A nanobody against a WIF domain-containing protein

A loop glutamate stands out at this site on the target, a WIF domain-containing protein from Neoptera: three arginines of the starting nanobody pair with its negative charge. All structures here are computed, and every verdict on binding is a prediction drawn from a modelled interface, not a measurement.

Target: MQCIGVAYVNFTWKSGVKKYYYHFDRLQSFDENILESPVISIKTKGRVPRRPKVFSVLLPCSGNSSGIAMFSIGLLLETRKGRALPGTPLRLRLRKECAQRGECF

Starting binder: EVQLVESGGGLVQAGGSLGLSCSASGLSVSDGNNGWYRQAPGKQREFVARINTVGSITYADTVKGRFTISRDNAKNTVYLQMNSLKPEDTAVYYCSSRDKSGNRYWGQGTLVTVSS

A model of the two together, with the target as the first chain:
Amino acid sequence: MQCIGVAYVNFTWKSGVKKYYYHFDRLQSFDENILESPVISIKTKGRVPRRPKVFSVLLPCSGNSSGIAMFSIGLLLETRKGRALPGTPLRLRLRKECAQRGECF
Amino acid sequence: EVQLVESGGGLVQAGGSLGLSCSASGLSVSDGNNGWYRQAPGKQREFVARINTVGSITYADTVKGRFTISRDNAKNTVYLQMNSLKPEDTAVYYCSSRDKSGNRYWGQGTLVTVSS
Repeated sequence: MQCIGVAYVNFTWKSGVKKYYYHFDRLQSFDENILESPVISIKTKGRVPRRPKVFSVLLPCSGNSSGIAMFSIGLLLETRKGRALPGTPLRLRLRKECAQRGECF
Repeated sequence: EVQLVESGGGLVQAGGSLGLSCSASGLSVSDGNNGWYRQAPGKQREFVARINTVGSITYADTVKGRFTISRDNAKNTVYLQMNSLKPEDTAVYYCSSRDKSGNRYWGQGTLVTVSS
């Protein structure tokens, strides 16, 4: 396999019986020469599904430089009345290593 | 079939301005990362600007304050306004799109030449 597709991470989530709304408010790479901004497979805001559903976060290497880039994803969860749930905004700060020419296309 | 078509390149004097456009077909510019890259003769391609799915914008340090990326979802077009141009901005400029499936697309490039 000469070319490799974009890496991604799957997440499973559900609200259960309560109605919760989500808003991704941060999709950021700290080095665009290594890693593009993360791309979310679903709309950046909406309602959290009642039953378990999967969504993906794509981590696309830019193809310009190799190395390790930090990235950040921010997720706000709210009730129907717009009150933020405790522990939000959730902030994920992670690292992604990109090899030189690690992504084709 | 996805196509990205750049336009707006040309010859401009140092200190001048130039606007680039990238018209997309076969994808929606609102659904992925859209960016501009450039490649000067004899150099590696380098990042210039990106607008992402949440509307956040990032610039290379070398163009920050002089260049502005924007997106018109109704026209399915991404723009790069280049002001205060310098000879070192001379390059072929490429637009790029990354869709939600991870596929990356490039335009054909448009030449920008900045004379002193």

Numbering runs sequentially along each chain, not by an antibody scheme. The glutamate is target Glu36, and its partners are binder Arg50 in CDR2 and Arg98 and Arg104 in CDR3. Each variant mutates the working design, meaning the best binder so far, and is compared with it.

1. What does lysine in place of Val54 do to target engagement? Prediction: Probably much weaker engagement. This CDR2 valine rests against target Leu27 and Thr44, whereas the lysine variant cannot be placed reliably. A charge may be costly in these partly nonpolar surroundings. Valine stays.

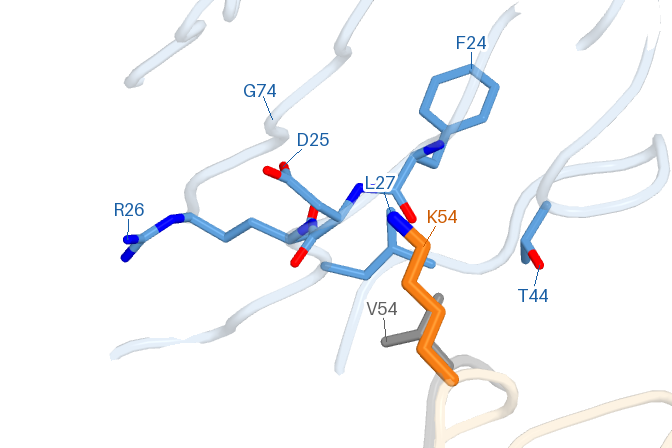
Lysine (orange) in place of Val54 (gray), overlaid on the earlier pose, with target residues including Leu27 and Thr44 in blue. Dashes in these pictures mark polar contacts in a single prediction; the text goes by what most predictions agree on, which may be fewer bonds.

2. Is leucine in place of Val54 a neutral change for binding? Prediction: No, it's beneficial. Leucine keeps the contacts with target Leu27 and Thr44 and also reaches Phe24, Asp25 and Arg26. The larger nonpolar side chain probably covers this strand more fully. Leu54 enters the working design.

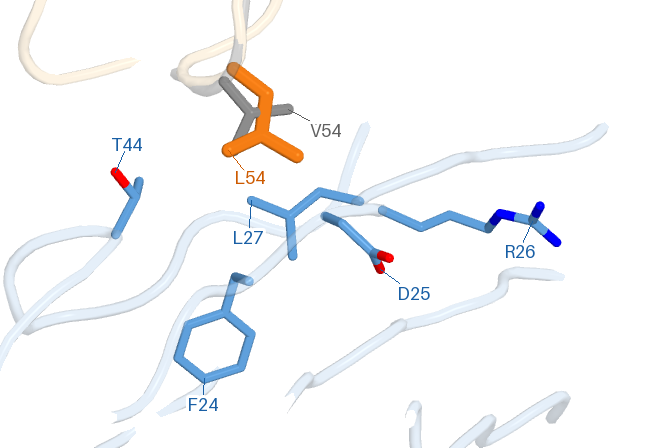
Leucine in place of Val54, with target Phe24 through Leu27 and Thr44.

3. Is it true that leucine in place of Ser101 would leave binding unaffected? Prediction: Yes, essentially unaffected. Either residue at this CDR3 position only grazes target Leu58, so the added nonpolar surface apparently goes unused. Serine stays.

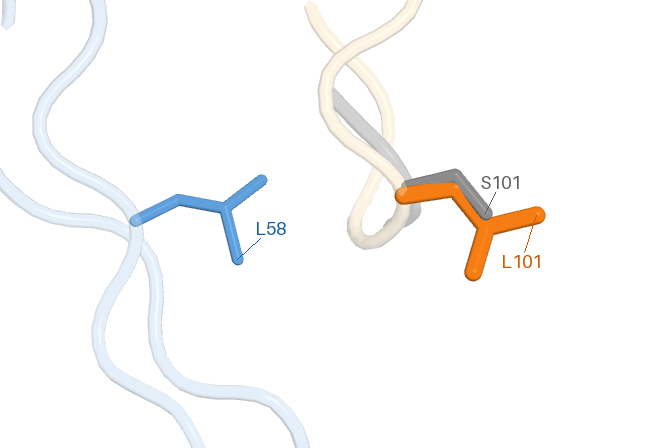
Leucine in place of Ser101, with target Leu58.

4. Is lysine in place of Arg50 favourable or unfavourable for binding? Prediction: Neither; it looks neutral. Arginine forms salt bridges with target Glu32 and Glu36. Lysine keeps only the first but adds a hydrogen bond to target Ser37. In the binder framework, Arg45 gains a hydrogen bond to target Asn64, and the Phe47 backbone gains one to target Asn33. Gains and losses may cancel, and arginine is retained.

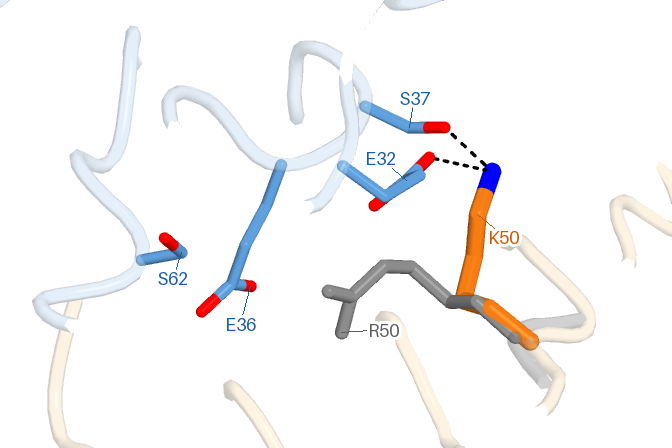
Lysine in place of Arg50, with target Glu32, Glu36 and Ser37.

5. How does engagement respond to serine in place of Asp31 together with histidine in place of Asn33, both in CDR1? Prediction: Probably stronger engagement. Asp31 only brushes target Val39, and serine has no lasting contact. Histidine preserves asparagine's hydrogen bonds to target Glu36 and the Ser37 backbone while adding packing against both residues and Val39. Elsewhere, the binder's Phe47 backbone bonds to target Asn33, but binder Arg50 loses its salt bridge to Glu36, and binder Asn52 and Thr58 lose their packing. A ring that both packs and bonds could explain the gain, as could removing an acid near an acidic surface; neither mutation is tested alone. Both are carried forward.

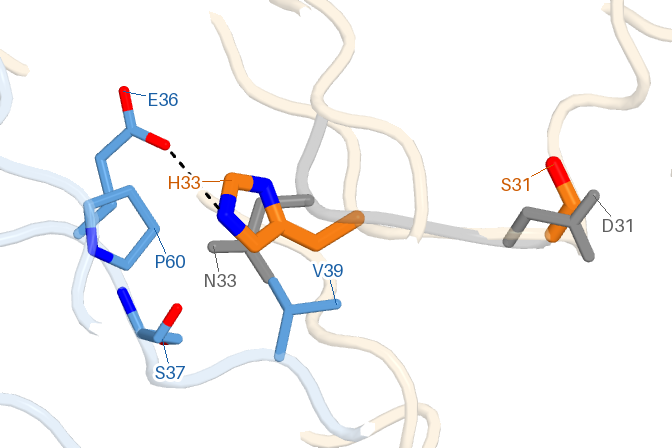
Histidine in place of Asn33 and serine in place of Asp31, with target Glu36, Ser37 and Val39.

6. Is aspartate in place of Leu54 neutral as far as binding goes? Prediction: No, it's highly detrimental. Leucine's contacts with the target strand and Thr44 vanish, and aspartate finds no stable partner. The binder shifts, and its His33 loses both hydrogen bonds, though its Arg45 and Arg50 make new ones. A short carboxylate probably suits this patch poorly, especially beside target Asp25. Leucine stays.

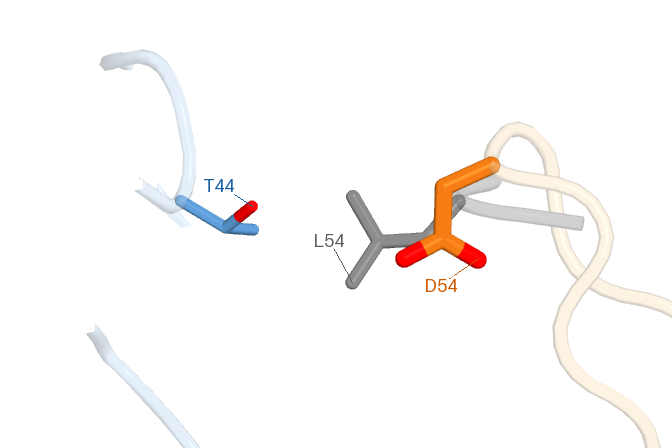
Aspartate in place of Leu54, with target Thr44 and the old binder overlaid on the new pose.

7. Would asparagine in place of Ser101 leave binding unaffected? Prediction: Yes, essentially unaffected. Like serine, it merely skims target Leu58. A new hydrogen bond from binder Arg45 to the backbone of target Ser62 brings no evident benefit, and the mutation is not kept.

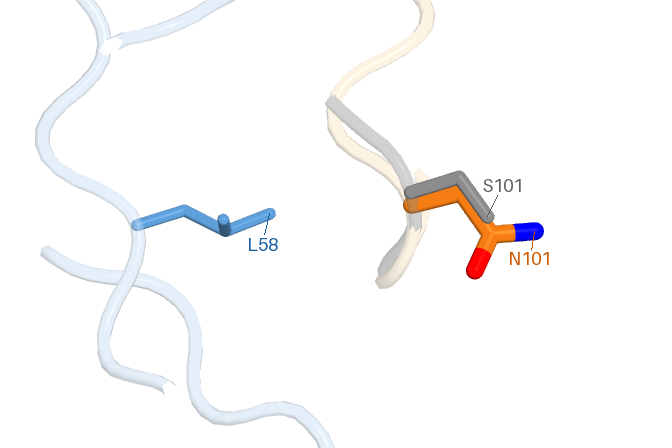
Asparagine in place of Ser101, with target Leu58.

8. Is isoleucine in place of Leu54 favourable or unfavourable? Prediction: Neither; binding looks about the same. Both isomers lie against target Phe24 through Leu27 and Thr44, suggesting that size and nonpolar character matter more here than where the chain branches. The working design keeps leucine.

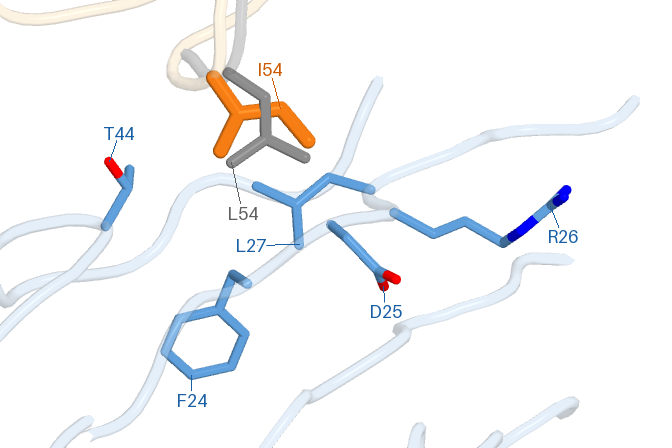
Isoleucine in place of Leu54, with target Phe24 through Leu27 and Thr44.

9. What follows for engagement from histidine in place of Asn52 plus methionine in place of Leu54? Prediction: Probably much weaker engagement. Asn52 hydrogen bonds to the backbone of target Leu27, while histidine only brushes target Val39. Methionine leaves the strand that leucine covers and lies against target Lys43 and Thr44. In the shifted pose, binder His33 also loses its bond to the target Ser37 backbone. Losing hold of the strand is a plausible cause, but the two mutations cannot be judged separately. Neither is kept.

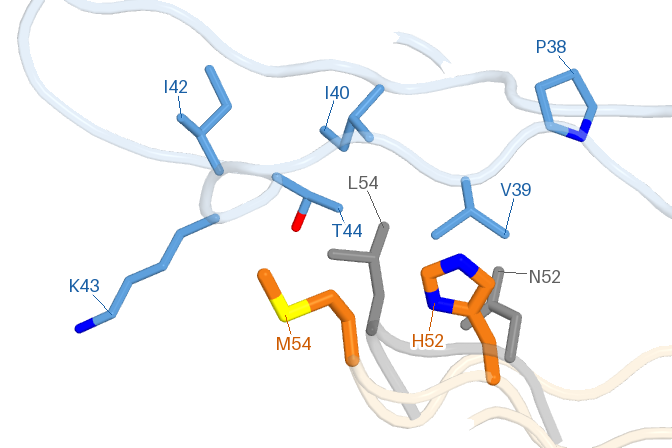
Histidine in place of Asn52 and methionine in place of Leu54, with target Val39, Lys43 and Thr44 and the old binder overlaid on the new pose.

10. Is phenylalanine in place of His33 a neutral change for binding? Prediction: No, it's detrimental. Phenylalanine still sits against target Glu36, Ser37 and Val39, but without ring nitrogens it loses both hydrogen bonds. Target Glu36 gains a hydrogen bond from binder Tyr37 and regains its salt bridge with binder Arg50, apparently too little to compensate. Histidine stays.

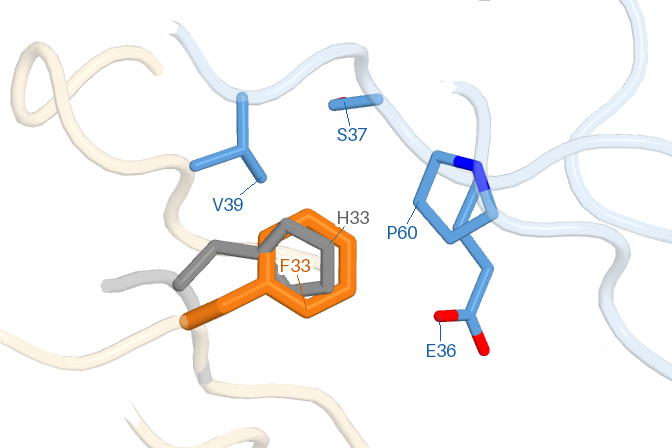
Phenylalanine in place of His33, with target Glu36, Ser37 and Val39.

11. Is it true that glutamine in place of Thr53 would leave binding unaffected? Prediction: No, binding is expected to rise. This CDR2 threonine makes only glancing contact with target Leu27, Pro38, Val39 and Thr44. Glutamine settles against target Val39, Ile40 and Thr44 and hydrogen bonds to the Ile40 backbone. Its extra length probably brings the amide within reach of this loop. Gln53 joins the working design.

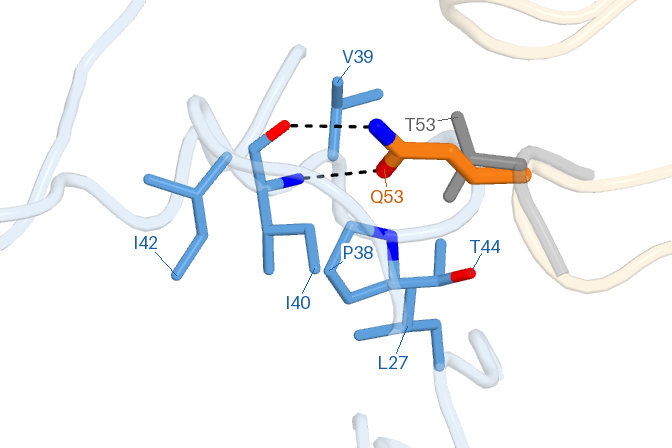
Glutamine in place of Thr53, with target Val39, Ile40 and Thr44.

12. Is serine in place of Asp99 favourable or unfavourable for binding? Prediction: Neither; it looks neutral. At this CDR3 position, both side chains scarcely reach target Val39 and Leu58, so the charge seems to matter little. Aspartate stays.

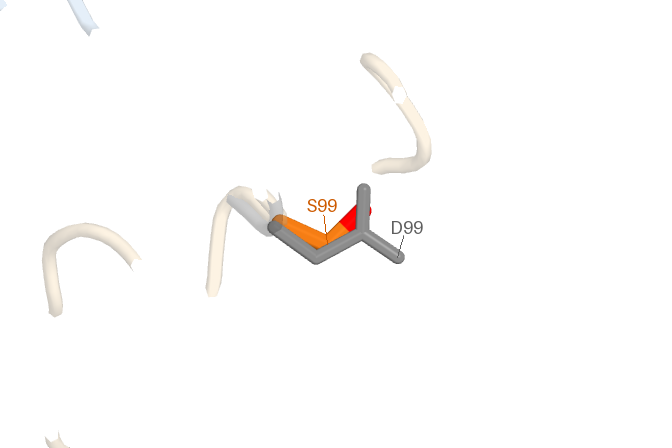
Serine in place of Asp99, with no target residue near enough to draw.

13. What does lysine in place of Leu54 mean for engagement? Prediction: Probably much weaker engagement. Leucine's fit against the target strand and Thr44 gives way to a complex with no dependable arrangement. Together with the earlier lysine and aspartate variants, this suggests that the patch tolerates neither charge. Leucine stays.

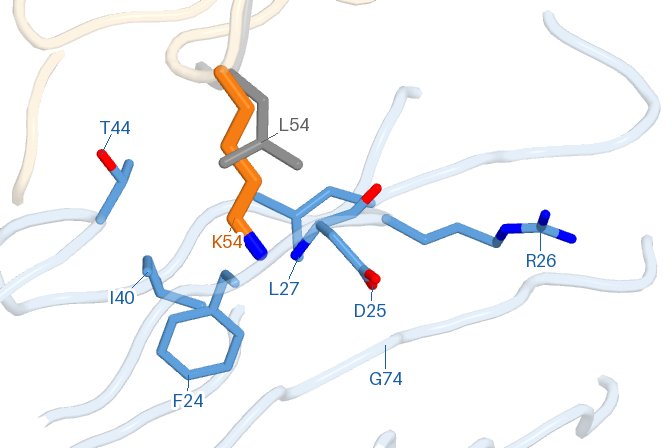
Lysine in place of Leu54, overlaid on the earlier pose, with target Phe24 through Leu27 and Thr44.

14. Is arginine in place of Ser101 a neutral change for binding? Prediction: Yes, neutral. Even this long, charged side chain has only serine's marginal contact with target Leu58, as would fit a position at the rim of the interface. Serine is retained.

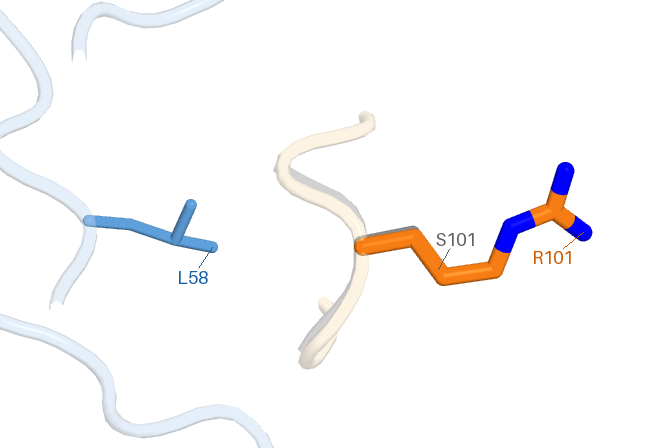
Arginine in place of Ser101, with target Leu58.

15. Would glutamate in place of Arg50 leave binding unaffected? Prediction: No, binding is expected to drop sharply. Arginine lies against target Glu32 and Glu36, forming a salt bridge with Glu32. The variant yields no trustworthy pose to inspect, but repulsion from these two acids is the likely cause. Arginine stays.

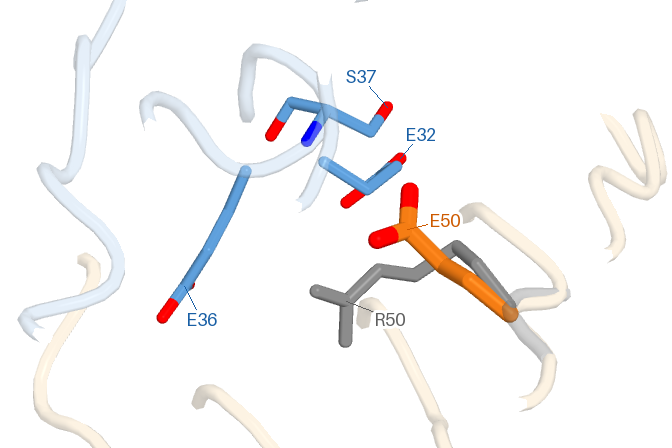
Glutamate in place of Arg50, overlaid on the earlier pose, with target Glu32, Glu36 and Ser37.

16. Is tyrosine in place of Arg50, combined with valine in place of Ser101, favourable or unfavourable for binding? Prediction: Strongly unfavourable. Tyrosine still meets target Glu32 and Glu36, and it also contacts Ser37 and bonds to its backbone, but the Glu32 salt bridge is gone. Valine, like serine, hardly reaches target Leu58. Binder Tyr37 gains a hydrogen bond to target Glu36, while binder His33 loses its packing against target Ser37. Loss of the positive charge would fit the other variants at position 50, though neither mutation is tested alone. Both are dropped.

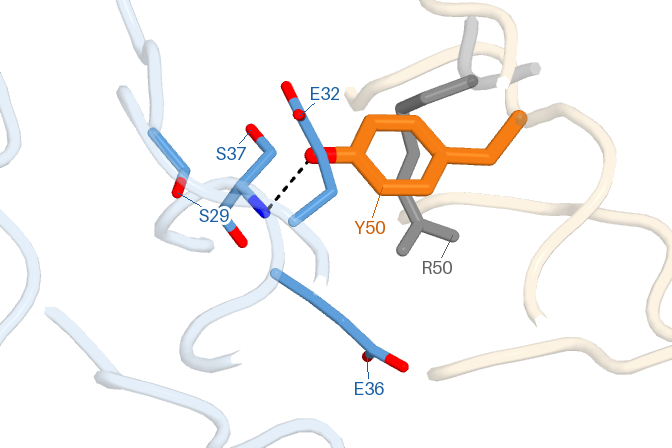
Tyrosine in place of Arg50, with target Glu32, Glu36 and Ser37.

The best design overall is variant 11, which carries Ser31, His33, Gln53 and Leu54. It is predicted to bind far better than the starting nanobody, through a confidently modelled interface.

Final binder: EVQLVESGGGLVQAGGSLGLSCSASGLSVSSGHNGWYRQAPGKQREFVARINQLGSITYADTVKGRFTISRDNAKNTVYLQMNSLKPEDTAVYYCSSRDKSGNRYWGQGTLVTVSS

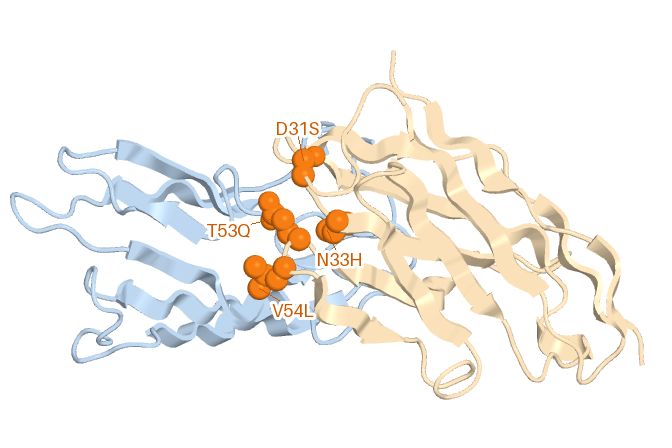
The whole final complex, with the target pale blue, the binder pale orange and the side chains that differ from the start as orange spheres.

Against the target's acidic loop, the predictions favour a positive charge at binder position 50, arginine or lysine, facing Glu32. At binder position 33 they favour histidine, whose ring both packs and hydrogen bonds at target Glu36 and Ser37. Binder Arg98 and Arg104 also pair with Glu36, though no variant tests them.

Along the target strand from Phe24 to Leu27, the predictions favour leucine or isoleucine at binder position 54, with binder Asn52 bonding to the strand's backbone. Between them, glutamine at position 53 reaches the backbone of target Ile40. Binder positions 99 and 101 appear to offer little. The predictions argue against either charge at 54, an acid at 50 and a purely nonpolar ring at 33, as well as the pairings of His52 with Met54 and Tyr50 with Val101.